User: What is the target?

Model: It is an FeS cluster biogenesis domain-containing protein from Kyrpidia. The site spans a helix, neighboring strands and an acidic patch.

User: The target sequence is: MTVSPEARRYILDLARAEERPWHGVRLQVIPGCGGLRFILSLDDPRPGDTEITASELTILADPFSATFLDELVVDYSAEEDDLTFRHPDSFGSSC

The starting binder, a nanobody, is: QVQLQESGGGLVQPGGSLRLSCAASGTKQGLLFAGWYRQAPGKERELVASIRGRGDTKYAESVEGRFTISRDNVKNTLYLQMNSLKPEDTAMYYCRDHLTRSWGQGTQVTVSS

The two are predicted to dock like this:
């Protein structure tokens, strides 16, 4: 899993706004009609999670989502002011 | 499931003002990172304004000084105050929650004499 320096900064800015304690950034992969959708949340570890470190971020993923982590690239788009996700099996947005 | 509902669009004369609203439901974290986007017929969607968790804002050059993005964390609502509207601001305006990557259905803004 690759997280660019800009993406890491964006995620940390998000986390500073959260007042509740959290341990990591949950990545959830949801199959869609055009490929894969990627969702982030701030969360604590749950039974069965895979936990990895990428660019000094703690990443949490359920067993299904964890199968995508190795080839996932997370970057930041200044044009969109948003994260971008690239994976060999991804088609971006849903239909 | 997160649902986003835009409102406040309409027909307005050049130089007029509108205030768009985007109410979020089904999210525990609210609209911490969110933005307004627009798409005119035959054009690609573009960022209009975004806001981050600490209140930092970013604007497209074409709207800076005329539009103001804001957020009400109690009501879980995102706003776009649009002043000094021009015909080129005519577009469908969309709200986006960057955490869940959800879109609203859009609200039409038409600026015409």

How should I read the answers?

Model: Both the complexes and the binding outcomes are computed, not measured. Numbering runs sequentially along each chain, without an antibody scheme. Every mutation is in the binder and is judged against the baseline, the best design so far.

User: G53 in CDR2 grazes target A17. Does G to W at position 53 send binding up, down or flat?

Model: Down, by prediction, with no reliable pose. Tryptophan may be too bulky beside the helix.

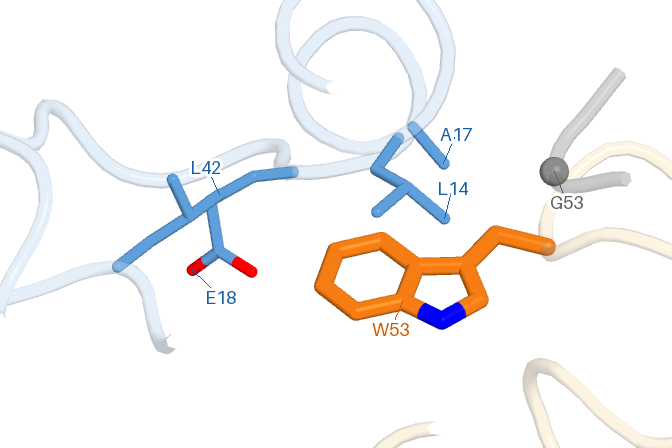
G to W at position 53 near target L14, A17, E18 and L42, with the old residue gray, the new orange and the target blue. Only one of the repeated predictions is pictured each time, with dashes for its possible hydrogen bonds; a bond that most other predictions lack is treated as absent in the text.

User: Explain the effect of L to F at position 32, G to S at 53 and K to Q at 58. L32 rests on target L14 and A17, G53 skims A17, and K58 contacts A78 and D81.

Model: Together they impair predicted binding, and placement is uncertain. Crowding the helix or removing a positive charge near target D81 could be responsible.

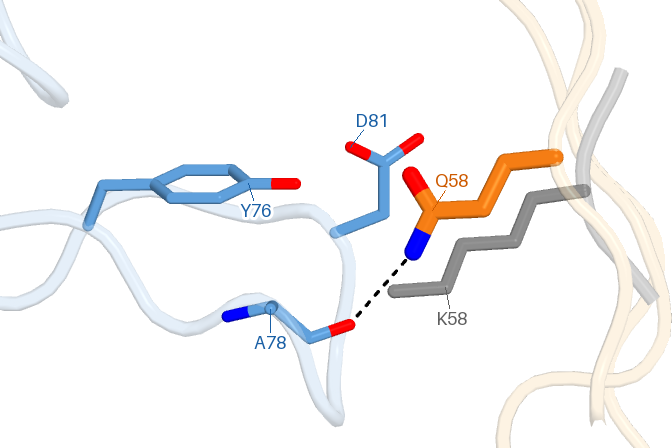
K to Q at position 58, with target Y76, A78 and D81.

User: R52 contacts target Y10 and Y76 and forms salt bridges with D13 and D81, while R54 lies against R16. How would R to T at position 52 with R to K at 54 change engagement?

Model: Modeled engagement weakens, without a dependable pose. Threonine cannot form those salt bridges, a plausible cause.

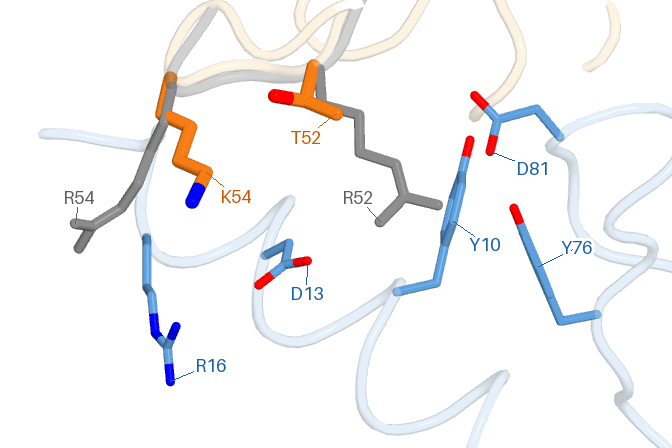
R to T at position 52 and R to K at 54, overlaid on the baseline pose near target D13, R16 and D81.

User: Q29 in CDR1 brushes target E18, R20, S41 and L42. Is Q to N at position 29 likely to gain or lose affinity?

Model: Likely neither; predicted affinity holds, though the pose is doubtful. Shortening a loosely engaged amide may matter little. The baseline stays.

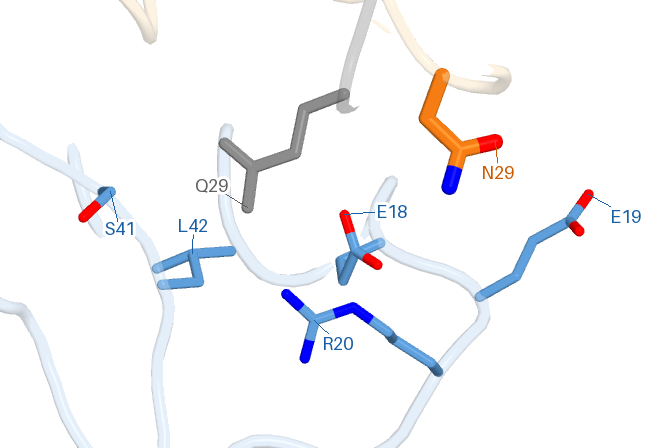
Q to N at position 29, with target E18, R20, S41 and L42.

User: Does Q to I at position 29 with S to Q at 50 improve complementarity? Q29 makes those light contacts, and S50 hydrogen-bonds to target D81.

Model: No, predicted binding worsens, and no clear pose emerges. Glutamine may be too long to reproduce serine's bond.

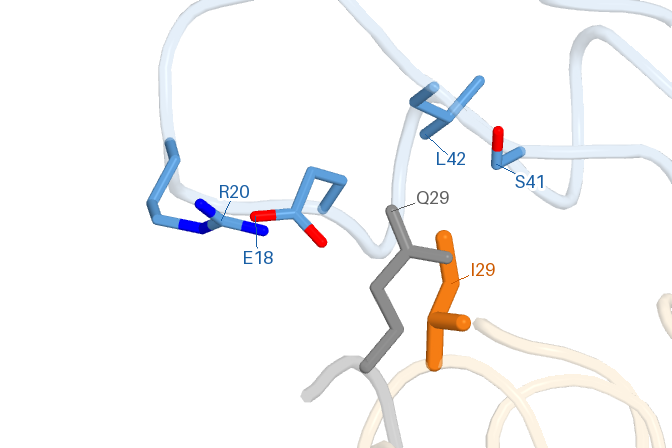
Q to I at position 29, overlaid on the baseline pose near target E18, S41 and L42.

User: F33 lies against target Y10, D13 and L14. Does F to L at position 33 make the binder less effective?

Model: Yes, it is predicted to be less effective, with uncertain docking. A flat ring may suit this helix face better than a branched chain.

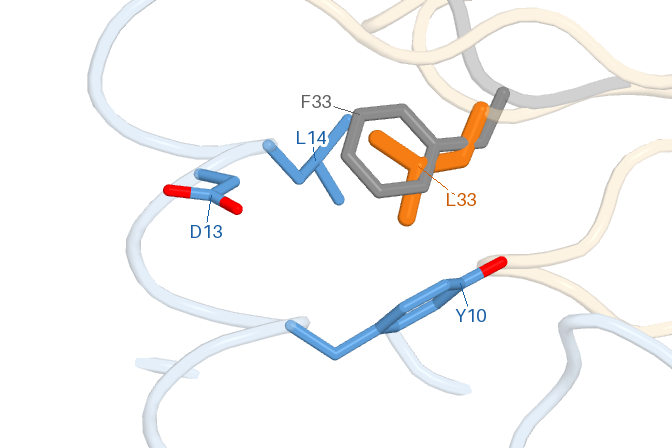
F to L at position 33, with target Y10, D13 and L14.

User: Up, down or flat for F to Y at position 33 with L to H at 99? F33 covers the helix, while L99 in CDR3 touches target L14 and L40 and pairs with L40's backbone.

Model: Down in the prediction, with no trustworthy pose. Placing polar histidine against two leucines may be costly, as may the added hydroxyl.

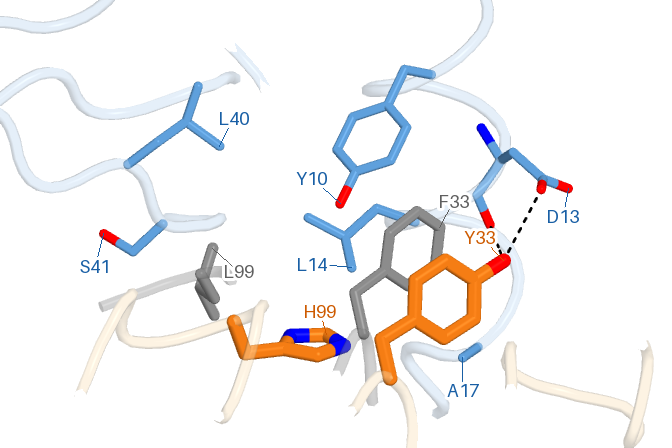
F to Y at position 33 and L to H at 99, with target Y10, L14 and L40.

User: What do R to K at position 52 and R to G at 101 do? R52 bridges target D13 and D81; R101 bonds to L83's backbone and rests on F85.

Model: They impair computed binding and leave the pose unresolved. Lysine may bridge two acids less well, and glycine has no side chain to cover target F85.

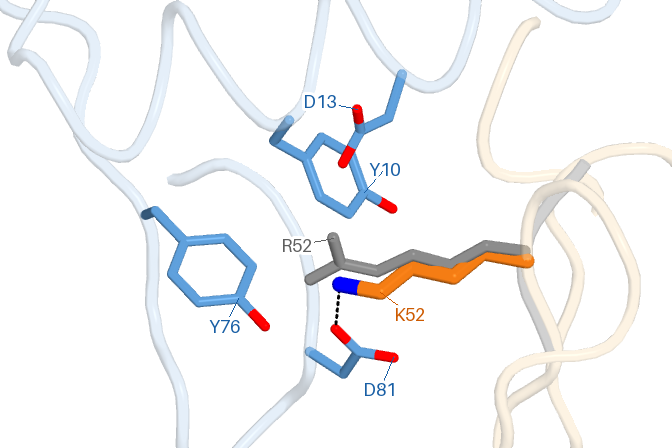
R to K at position 52, with target Y10, D13, Y76 and D81.

User: How would L to S at position 32, F to L at 33 and R to W at 101 change engagement? The first two touch the target helix, the third L83 and F85.

Model: Predicted engagement weakens, with unreliable placement. Leucine at 33 already fares worse alone, so the other mutations' roles are unclear.

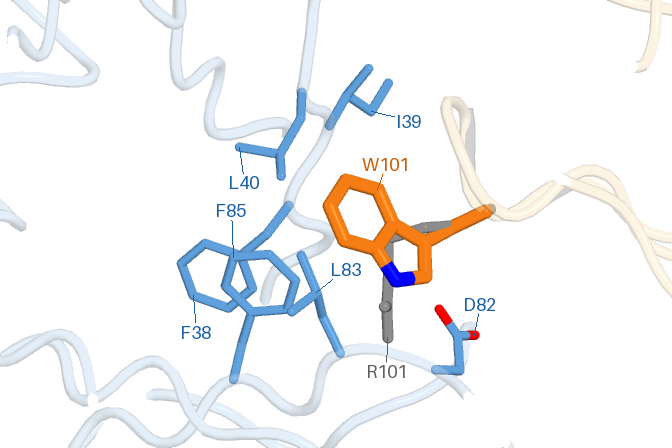
R to W at position 101, overlaid on the baseline pose near target F38, L83 and F85.

User: Assess Q to Y at position 29 with L to M at 99. Q29 skims the target around L42, and L99 meets L14 and L40.

Model: Expect lost affinity, with no settled pose. Tyrosine's bulk or methionine's flexibility could hurt the fit.

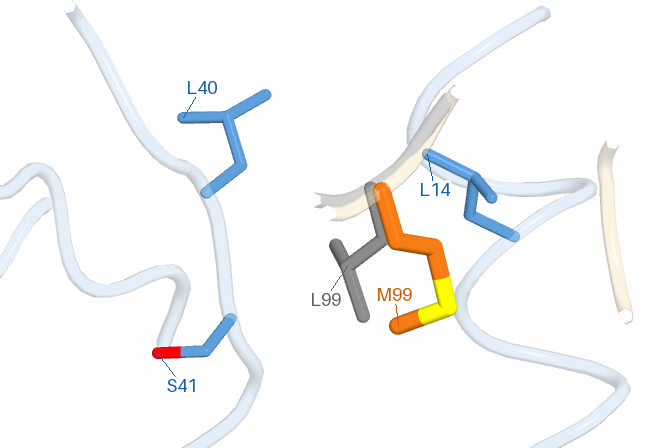
L to M at position 99, with target L14, L40 and S41.

User: Is the fit improved by Q to R at position 29, R to S at 52 and H to K at 98? Q29 touches lightly, R52 bridges target D13 and D81, and H98 contacts Y10, D81 and D82.

Model: No, modeled binding worsens, and the pose is ambiguous. Losing R52's salt bridges could outweigh anything the others offer.

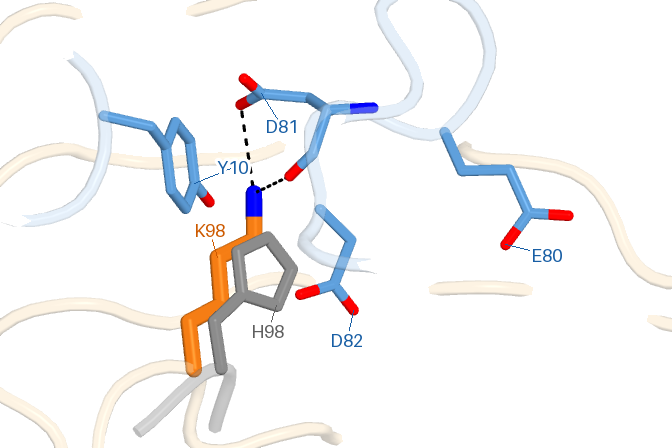
H to K at position 98, with target Y10, E80, D81 and D82.

User: Do S to D at position 50 and L to V at 99 make it less effective? S50 bonds to target D81, and L99 meets L14 and L40.

Model: Yes, by prediction, without a convincing pose. Aspartate may repel target D81, and valine may fall short of the leucines.

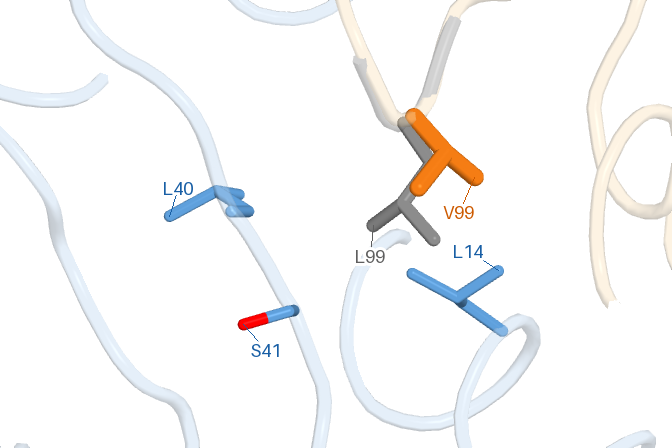
L to V at position 99, overlaid on the baseline pose near target L14, L40 and S41.

User: T100 just reaches target I39. Up, down or flat for T to S at position 100?

Model: Predicted binding goes up, and this mutant becomes the baseline. Serine brushes target R37 through L40. Binder Y37 and L47 gain packing on target E80, while binder L32 leaves target L14. Dropping a methyl group may let the binder settle differently.

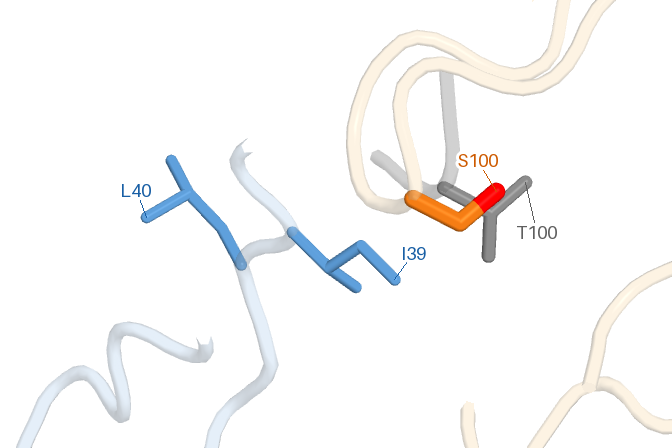
T to S at position 100, with target I39 and L40.

User: Explain the effect of F to H at position 33 with H to K at 98. F33 rests on target Y10, D13 and L14; H98 bonds to Y10 and touches D82.

Model: They enhance predicted binding, and both carry forward. H33 keeps the helix contacts. K98 loses the bond to target Y10 but gains a salt bridge and backbone bond with D81. Positive charge probably suits this acidic patch, though neither mutation is isolated.

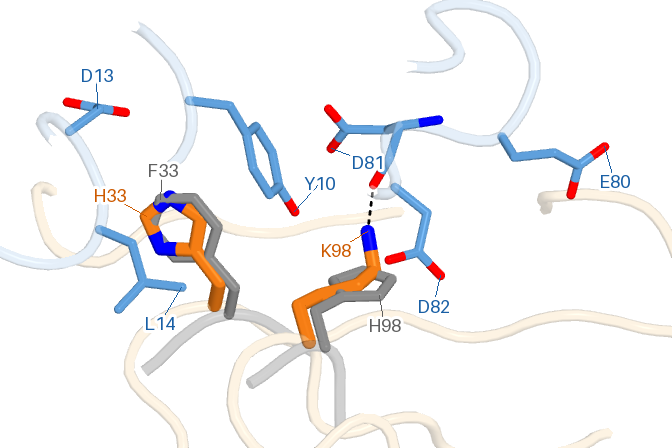
F to H at position 33 and H to K at 98, with target Y10, L14, D81 and D82.

User: How would K to I at position 28, Q to N at 29 and R to Q at 101 change engagement? In this baseline, K28 bonds to target R20 through the backbone and sits near R46, Q29 bonds to L42's backbone, and R101 bonds to F38's backbone and touches F85.

Model: Predicted engagement strengthens greatly, and all three join the baseline. Those bonds persist, while I28 adds packing on target S41 and D43, N29 on E18 and S41, and Q101 on R37. Binder H33 now hydrogen-bonds to target Y10 and D81. Removing positive charges near target R46 and R37 may relieve repulsion, but no single mutation can take the credit.

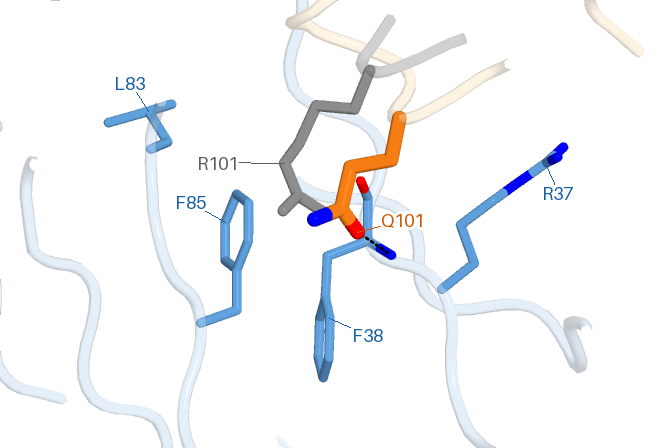
R to Q at position 101, with target R37, F38, L83 and F85.

User: S100 now rests on target I39. Is S to N at position 100 likely to gain or lose affinity?

Model: It is predicted to lose affinity. Asparagine still touches target I39, so the contacts do not explain the loss.

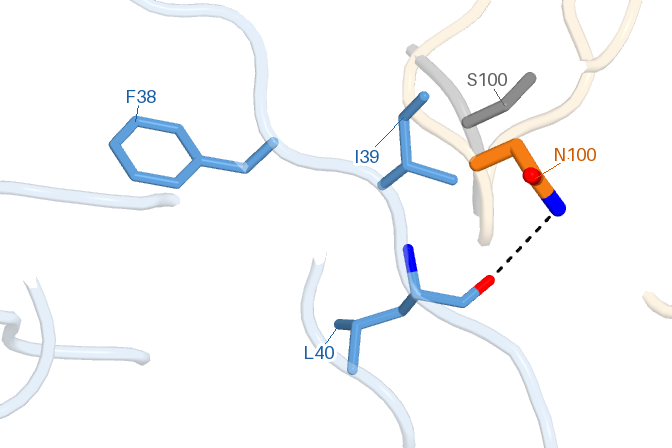
S to N at position 100, with target F38, I39 and L40.

User: Does complementarity improve with N to L at position 29, R to K at 54 and L to F at 99? N29 and R54 bond to the backbones of target L42 and R16, respectively, and L99 meets L14 and L40.

Model: No, predicted binding is far worse. F99 reaches more target residues, including V25, but both of those hydrogen bonds vanish, as do the salt bridges from binder R52 to target D13 and binder K58 to target D81. Extra packing apparently cannot replace them.

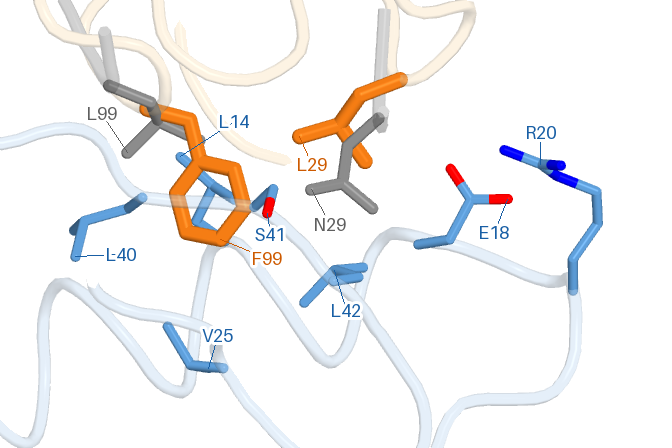
L to F at position 99 and N to L at 29, with target L14, V25, L40 and L42.

User: Is it less effective with G to R at position 53, S to L at 100 and Q to R at 101? G53 grazes target L14 and A17, S100 touches I39, and Q101 contacts R37, F38 and F85.

Model: Yes, far less in the prediction, with no credible pose. Larger side chains may crowd the interface, and arginine at 101 may repel target R37.

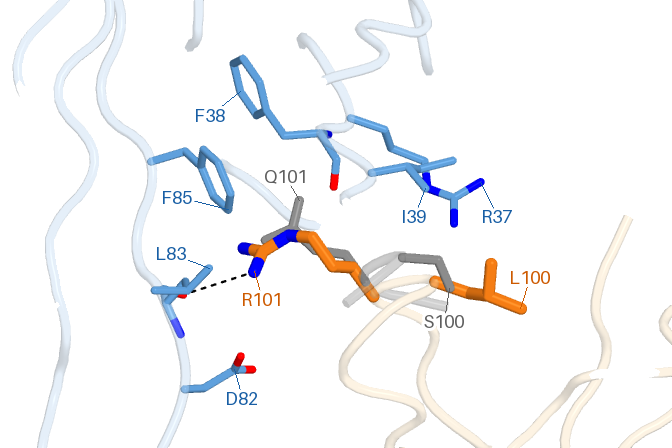
S to L at position 100 and Q to R at 101, with target R37, I39 and F85.

User: N29 touches target E18, S41 and L42 and bonds to L42's backbone. Up, down or flat for N to Y at position 29?

Model: Sharply down, as modeled. Tyrosine reaches target W22 and bonds to P21's backbone instead. Binder I28, L32 and S100 lose packing on target S41, A17 and I39, respectively, suggesting that the ring shifts the binder.

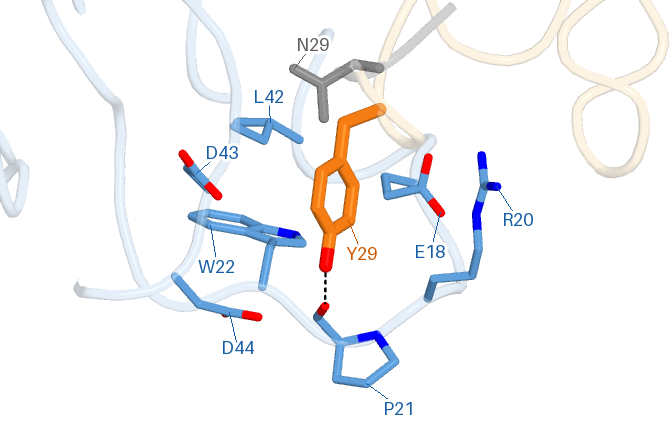
N to Y at position 29, with target E18, P21, W22 and L42.

User: Which design is best overall?

Model: The one carrying I28, N29, H33, K98, S100 and Q101. It has a confident modeled interface and is predicted to bind far better than the start: QVQLQESGGGLVQPGGSLRLSCAASGTINGLLHAGWYRQAPGKERELVASIRGRGDTKYAESVEGRFTISRDNVKNTLYLQMNSLKPEDTAMYYCRDKLSQSWGQGTQVTVSS

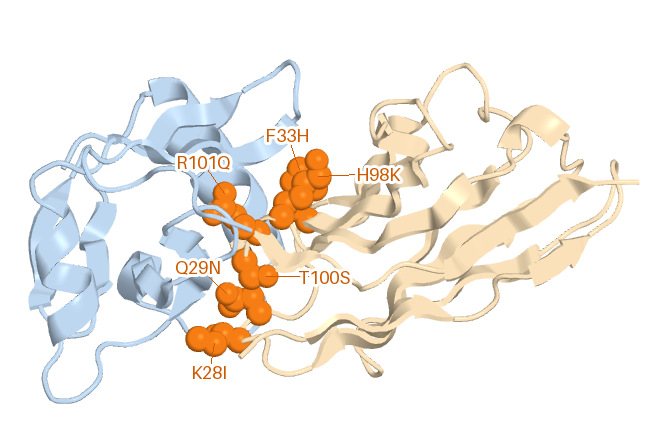
The final complex, with the target pale blue, the binder pale orange and the changed side chains as orange spheres.

User: What does this target want from a binder?

Model: The predictions favor positive side chains facing target D13, D81 and D82, supplied by binder R52, K58, R96 and K98. Along the target helix, they favor a compact ring able to hydrogen-bond at binder position 33, glycine at 53 and arginine at 54. Binder L99 anchors the strand, meeting target L14 and L40 and pairing backbones with L40. Nearby, the preferred binder residues are uncharged: isoleucine at 28, a short amide at 29, small serine at 100 and glutamine at 101.

The predictions discourage bulky rings at binder positions 29 and 53, leucine at 33 and asparagine at 100. Replacing binder R52 or L99 also looks risky, although that evidence comes only from combined mutations.